The starting design is a nanobody modelled against a BON domain-containing protein from Arthrobacter, lying across a helical face of the target with both its CDRs and its framework.

Target sequence: MTMSVDDHSAGAEGGRTAADPDSLEDLLRHAVRRAADCARLDLTVSEGVVVLSGVALRPEDKSRAGFACWCDPGVRAVYNNLTISPGPS

Starting nanobody sequence: QVQLQESGGGLVQAGGSLRLSCAASGSTSGIRAMGWYRQAPGKEREFVAAISRLGNTSYADSVKGRFTISRDNAKNTVYLQMNSLKPEDTAVYYCAVGLGGSGIEIYWGQGTQVTVSS

In silico complex, binder last:
Amino acid sequence: MTMSVDDHSAGAEGGRTAADPDSLEDLLRHAVRRAADCARLDLTVSEGVVVLSGVALRPEDKSRAGFACWCDPGVRAVYNNLTISPGPS
Amino acid sequence: QVQLQESGGGLVQAGGSLRLSCAASGSTSGIRAMGWYRQAPGKEREFVAAISRLGNTSYADSVKGRFTISRDNAKNTVYLQMNSLKPEDTAVYYCAVGLGGSGIEIYWGQGTQVTVSS
């Protein structure tokens, strides 16, 4: 017995929704947050084109954020517009 | 846990060719994407190329037509064939591997130096 995977509050059945456009955006956002430390992350997906903006804490975080998006075969392009947080003064 | 072993870097004259390899070992089931990034001294790490589990590829504009990424899924190995090399390609090249699951986990290699002299 497995728990049902719940959608957000709109009534779609879970389980196989990871391929849907809305599920792709949520999947990528979670993947980026696990892979990279960002003070702010804005992520949109349209027609396989991912746009990242916001603030990565370190240069490595910007690279990891972009690559996390490439791990989905539905991604055709990634525009990584993350800026990098200044270091401590 | 995934370990990455990069090889194939070195010194080459402008116009020359190199082939980089990166073999993944350890918990490699679920590898989805493999790719290459590079970092020149004093610059931020930049995307070079990626290849999906299904063989779809993408390249940075600066390397399109000169570099070719490929993978051997049986060996969990990704390759980067670099042709028509230019001094501006000089960098440490890092292998990247993304594993699937409930989220994406990214592993980076330690890097291999590529130096292109004129």

Residues are numbered sequentially along each chain, without an antibody numbering scheme. Binder A33, Y37, A96 and I106 gather around target F67, while binder F47, A50 and S58 meet target W70. Binder I104 reaches target A31 and C71, binder W108 rests against target S63 and R64, and binder E44 forms a salt bridge with target K62.

All structures and effects of sequence changes here are computed, not measured. Each design is made from the parent sequence, meaning the best one so far, and compared with it.

The first design makes the substitution A50W in CDR2, where the alanine lies against target W70. The result is a predicted regression from the parent sequence. The binder no longer settles into a reliable pose, probably because a space that fits a methyl group cannot take an indole ring.

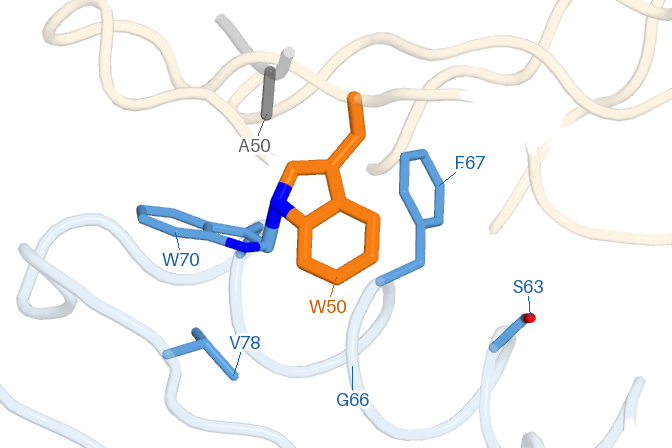
A50W near target F67 and W70, with the old side chain in gray, the new one in orange and target residues in blue. These views use one predicted model apiece and draw its polar contacts as dashes; a bond that most other predictions lack is treated as absent in the text.

The next design pairs R32L in CDR1 with S102G in CDR3. The arginine only grazes target C71, and the serine does the same to target R34. Introducing both leaves predicted affinity about the same. Binder L32 sits more fully against C71 and the backbone of G102 hydrogen-bonds to R34, but these contacts bring no clear net benefit, and the parent stays.

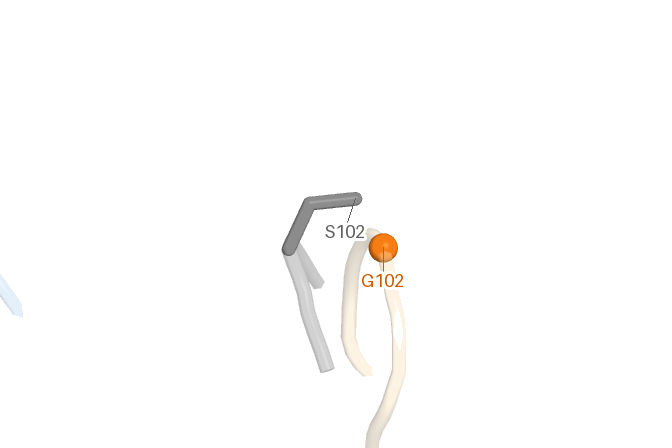
S102G, with the old binder laid onto the new pose and no target residue close enough to be drawn.

N56M and I106F come together. In CDR2, N56 brushes target P73; in CDR3, I106 lies against target R64, F67 and A68. Carrying both, the binder is predicted to interact more weakly than the parent, and its placement becomes uncertain. A phenyl ring may crowd the helix at the site I106 fills, although the methionine could also be responsible.

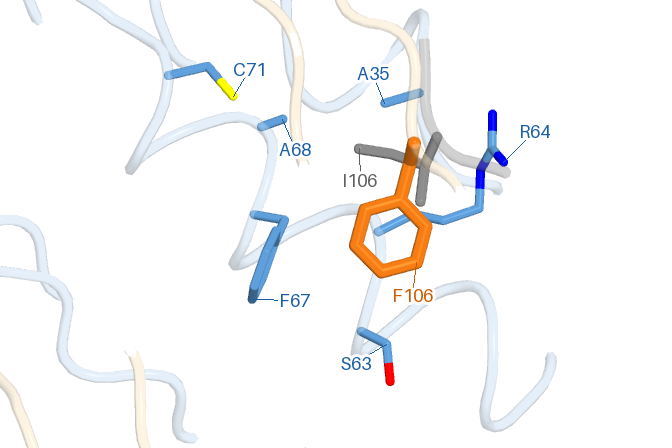
I106F among target residues including R64, F67 and A68.

A33L enlarges a CDR1 alanine that touches target F67 and C71. Against the target, this is a computed step back from the parent. No dependable pose emerges, which suggests that the binder approaches the helix too closely here to accommodate leucine.

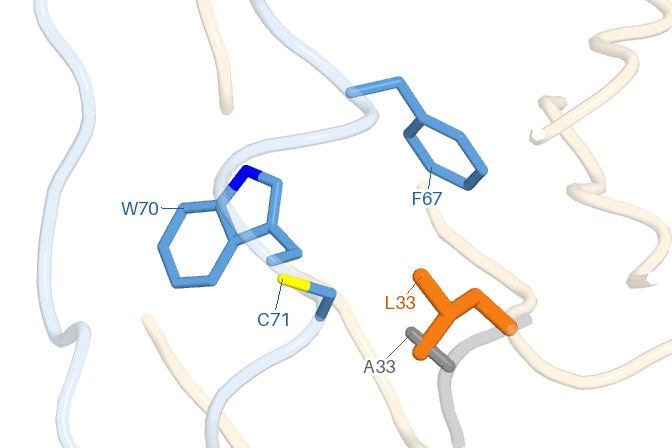
A33L beside target F67, W70 and C71.

A96L and V97P alter neighbouring CDR3 residues, the alanine resting on target F67 and the valine just reaching it. Introducing the pair lowers predicted affinity and leaves the pose unresolved. Leucine may be too large, or proline, which restricts the backbone and lacks an amide hydrogen, may distort the base of the loop. This design cannot separate the two.

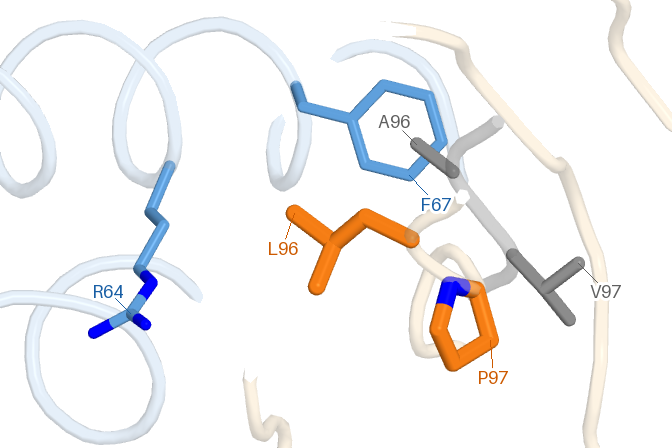
A96L and V97P near target R64 and F67.

G35I in CDR1 is combined with S102R in CDR3. The glycine has only marginal contact with target F67, as the serine has with target R34. With these substitutions, the modelled interaction is far stronger than the parent's, and the design becomes the new parent sequence.

Binder I35 now meets both target F67 and W70, while R102 sits near the like charge of target R34. Binder I104 gains contact with target A35 and a backbone hydrogen bond to target R64; binder A33 loses target C71, and binder Y37 loses target S63. Filling a gap beside the aromatic rings is a plausible explanation, but neither substitution is tested alone.

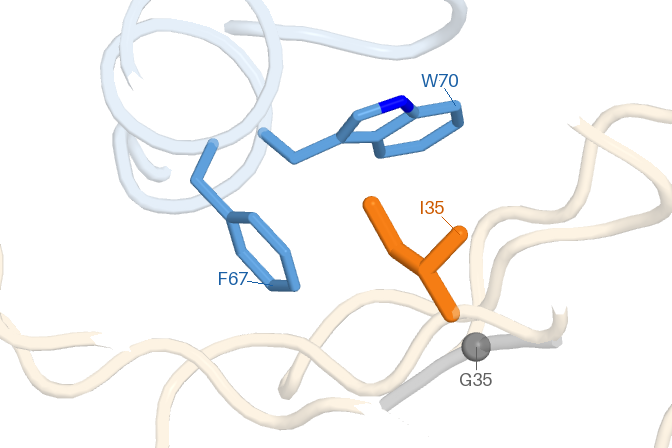
G35I beside target F67 and W70, with the old binder laid onto the new pose.

I104L changes a CDR3 residue that touches target A35, A68 and C71 and hydrogen-bonds through its backbone to target R64. This is a predicted improvement on the parent and is carried forward. Leucine keeps A35, A68 and the hydrogen bond, and trades C71 for close contact with R64 and F67. The two side chains are isomers, so the gain probably comes from shape: branching farther from the backbone seems to suit this hollow between helical residues.

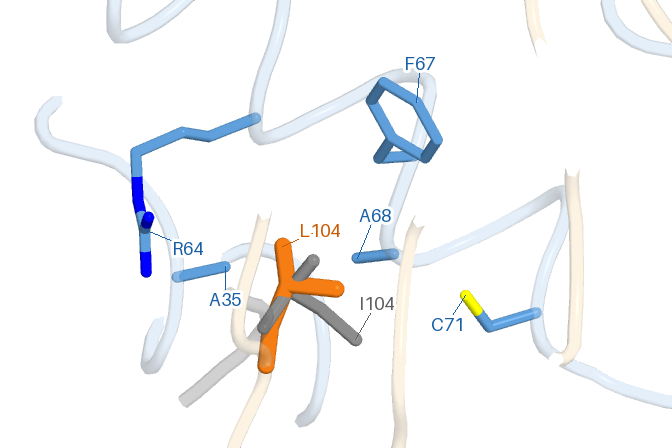
I104L among target A35, R64, F67, A68 and C71.

T57G removes a CDR2 side chain that lightly touches target W70 and R76. Introducing it sharply lowers predicted affinity. The pose shifts, G57 makes no lasting contact, and binder N56 loses its contact with target R76. The threonine may matter mainly for holding CDR2 in shape, a job for which flexible glycine is poorly suited.

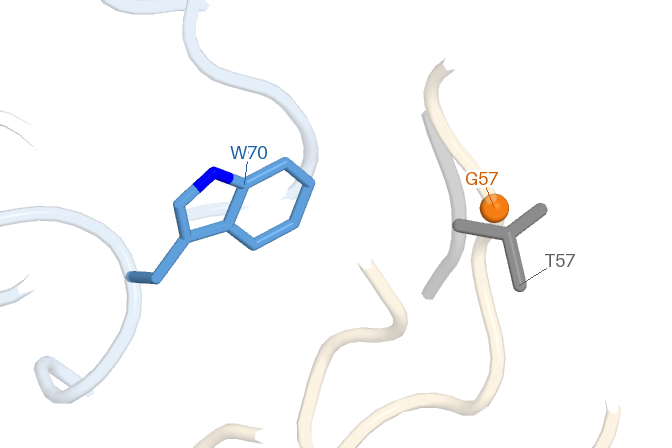
T57G near target W70.

I106T puts a smaller, polar residue where the CDR3 isoleucine now lies against target R64 and F67. Carrying it, the binder is expected to interact far more weakly than the parent. Threonine still touches F67 and even hydrogen-bonds to R64. That bond apparently cannot repay the loss of nonpolar surface against the ring and the arginine's long stem.

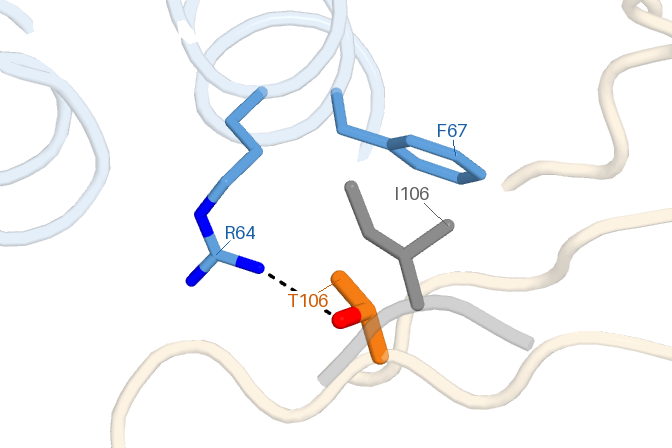
I106T beside target R64 and F67.

L104T replaces the leucine that contacts target A35, R64, F67 and A68. The predicted outcome is a large regression from the parent. Threonine only skims target A68 and C71, and the backbone hydrogen bond to R64 is gone. It is probably too short and too polar to anchor the loop.

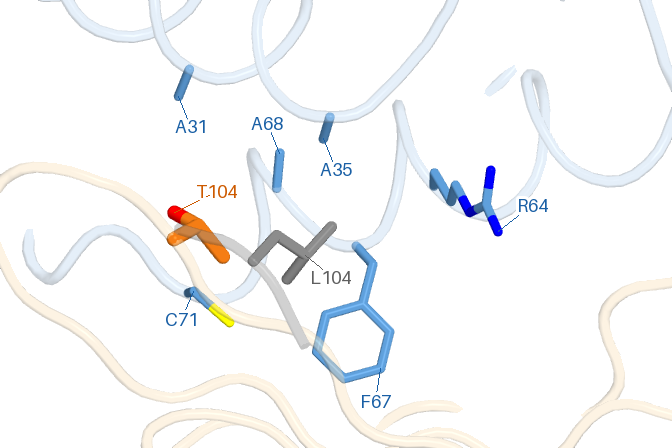
L104T among target residues including A35, R64, F67, A68 and C71.

A96T and V97A change the CDR3 alanine on target F67 and the valine at the ring's margin. Introducing them keeps predicted affinity roughly level, so the parent is retained. Both positions keep their relation to F67, although binder Y37 loses contact with it. Position 96 seems to tolerate a modest increase in size, at least beside a smaller neighbour.

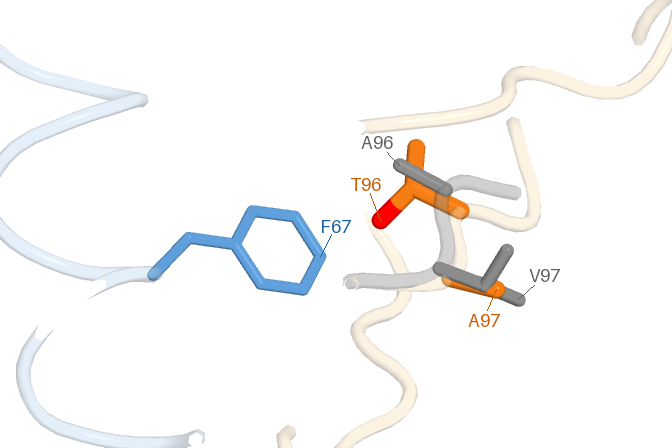
A96T and V97A beside target F67.

L104Q offers a longer polar side chain in place of the leucine bridging target A35, R64, F67 and A68. With glutamine, the computed interaction is much weaker than the parent's. Q104 touches target A31, A35 and A68, but loses F67 and R64, including the backbone hydrogen bond. Reach alone is evidently insufficient, and an amide is likely a poor match for this largely nonpolar site.

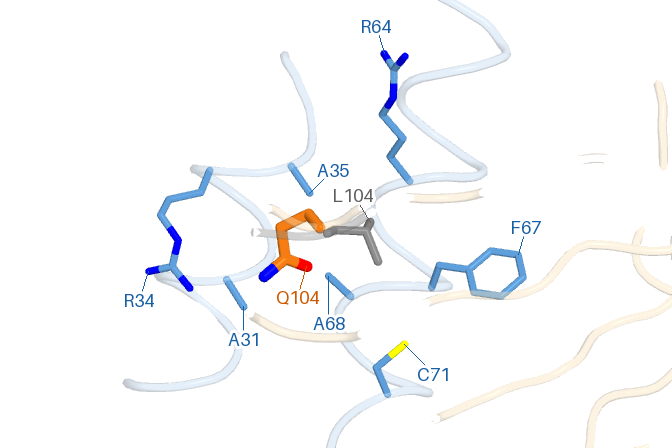
L104Q among target residues including A31, A35, R64, F67 and A68.

N56D puts a negative charge on the CDR2 residue lying against target R76. This is a predicted regression from the parent. Aspartate keeps the contact, but no salt bridge appears, and the contacts do not explain the decline. An opposite charge nearby is no guarantee of a gain.

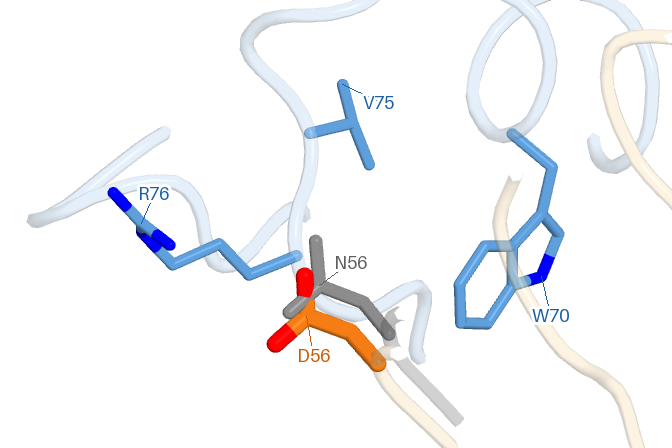
N56D near target W70, V75 and R76.

A96G strips the methyl group that CDR3 presents to target F67. Introducing it greatly reduces predicted affinity. Glycine scarcely reaches the ring, and binder A33 and Y37 also lose it, though binder W108 gains contact. The small side chain appears to help organize the pocket around F67, by filling space or steadying the backbone.

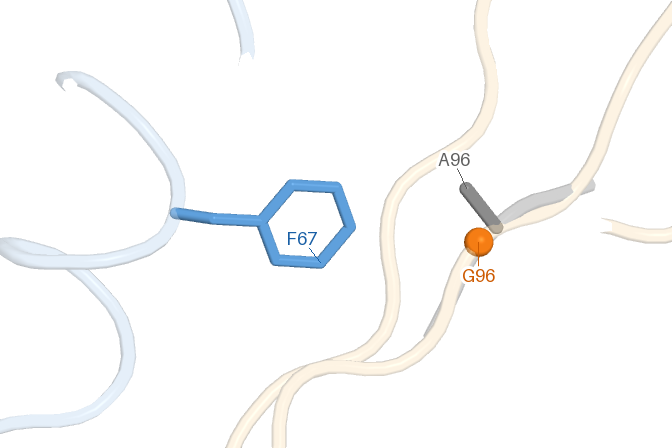
A96G beside target F67.

I35H exchanges the CDR1 isoleucine touching target F67 and W70 for a polar ring. Carrying it, the binder has a weaker modelled interaction than the parent. Histidine still meets both residues, but binder A33 loses F67. Elsewhere, binder R32 gains target P73, binder W108 gains F67, and binder S58 hydrogen-bonds to the backbone of target V78. Despite these additions, an aliphatic side chain seems the better fit beside the aromatic pair.

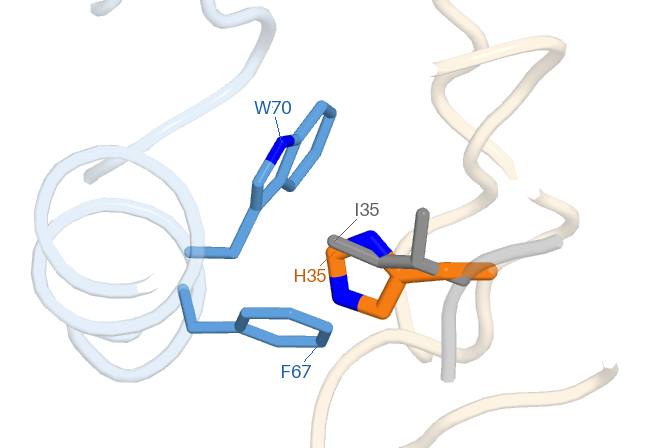
I35H beside target F67 and W70.

G98D adds a charged side chain to a CDR3 glycine that just reaches target F67 and C71. The prediction is a large setback relative to the parent, with no trustworthy pose. There may be little room here, and burying a carboxylate against nonpolar residues is costly. The loop may also need glycine's backbone freedom.

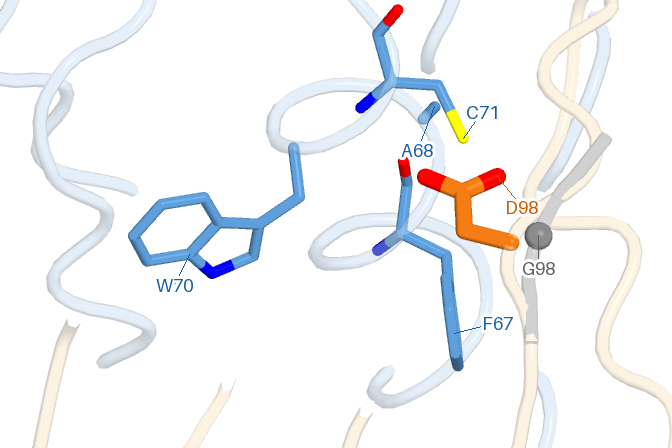
G98D near target F67, A68, W70 and C71, with the variant laid onto the earlier design's pose.

T57I and S58L make CDR2 more hydrophobic. The threonine grazes target W70 and R76, while the serine rests on W70. Introducing both lowers predicted affinity steeply, and the binder cannot be placed with confidence. Either could be at fault, but simply adding nonpolar bulk here does not help.

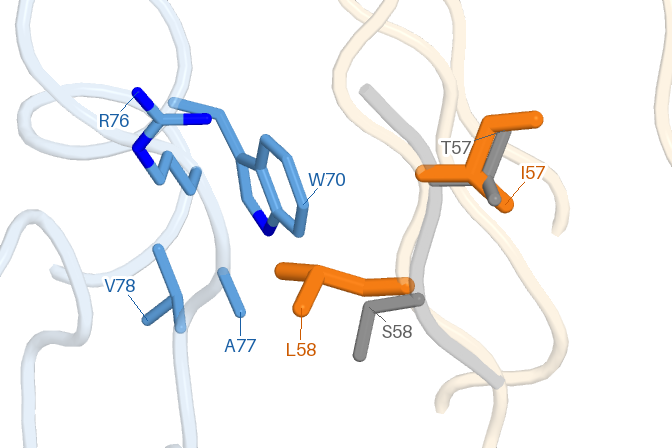
T57I and S58L near target W70, R76, A77 and V78, with the variant laid onto the earlier design's pose.

S58E is paired with G101S, changing the CDR2 serine on target W70 and a CDR3 glycine that has no persistent target contact. Carrying them, the binder is predicted to interact far more weakly than the parent, and its pose is again uncertain. Glutamate may be ill suited to the tryptophan and nearby backbone carbonyls, or serine may disturb the CDR3 turn.

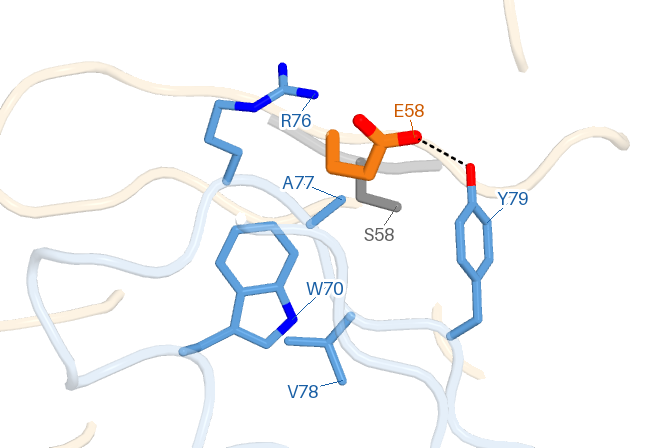
S58E near target W70, R76, A77, V78 and Y79.

S58R places a long, positively charged side chain at the CDR2 serine that contacts target W70. This is a predicted improvement on the parent and is kept. Arginine retains W70, extends to target A77 and Y79, and hydrogen-bonds to the backbone of target V78. It probably succeeds by combining a stem that can lie along aromatic surfaces with a tip that donates hydrogen bonds, which neither leucine nor glutamate offers.

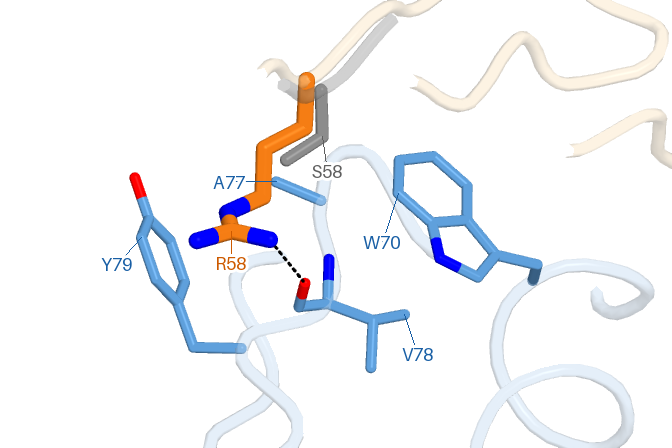
S58R among target W70, A77, V78 and Y79.

The best design overall carries G35I, S58R, S102R and I104L. It has a confidently modelled interface and is predicted to bind far better than the starting design.

Final sequence: QVQLQESGGGLVQAGGSLRLSCAASGSTSGIRAMIWYRQAPGKEREFVAAISRLGNTRYADSVKGRFTISRDNAKNTVYLQMNSLKPEDTAVYYCAVGLGGRGLEIYWGQGTQVTVSS

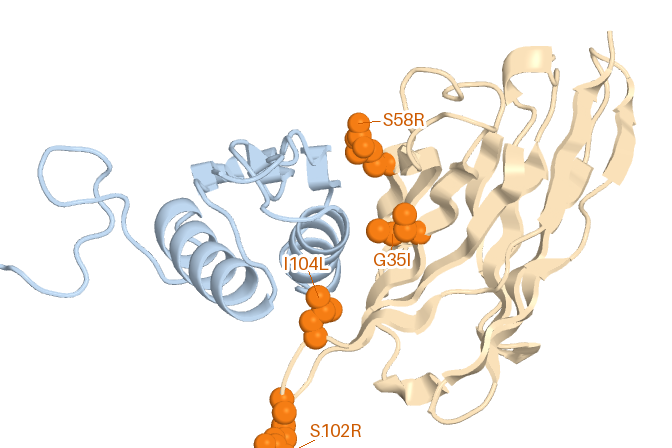
The whole final complex, with the target in pale blue, the binder in pale orange and side chains that differ from the start as orange spheres.

The predictions favor a binder that closely surrounds target F67 and W70. They prefer isoleucine at binder position 35 to meet both rings, leucine at 104 to span target A35, R64, F67 and A68, and isoleucine at 106 against target R64 and F67. Arginine at binder position 58 extends the interface to the target strand from A77 to Y79. Around these anchors, they favor small residues at binder positions 33, 50 and 96, with glycine retained at 98, threonine at 57 and asparagine at 56. The arginine at 102 has no demonstrated benefit of its own.

They disfavor bulky replacements at binder positions 33 and 50, polar replacements at 35, 104 and 106, aspartate at 56 or 98, and glycine at 57 or 96. Across this site, a close nonpolar fit appears to matter most, and an added hydrogen bond is expected to help only where that fit is preserved.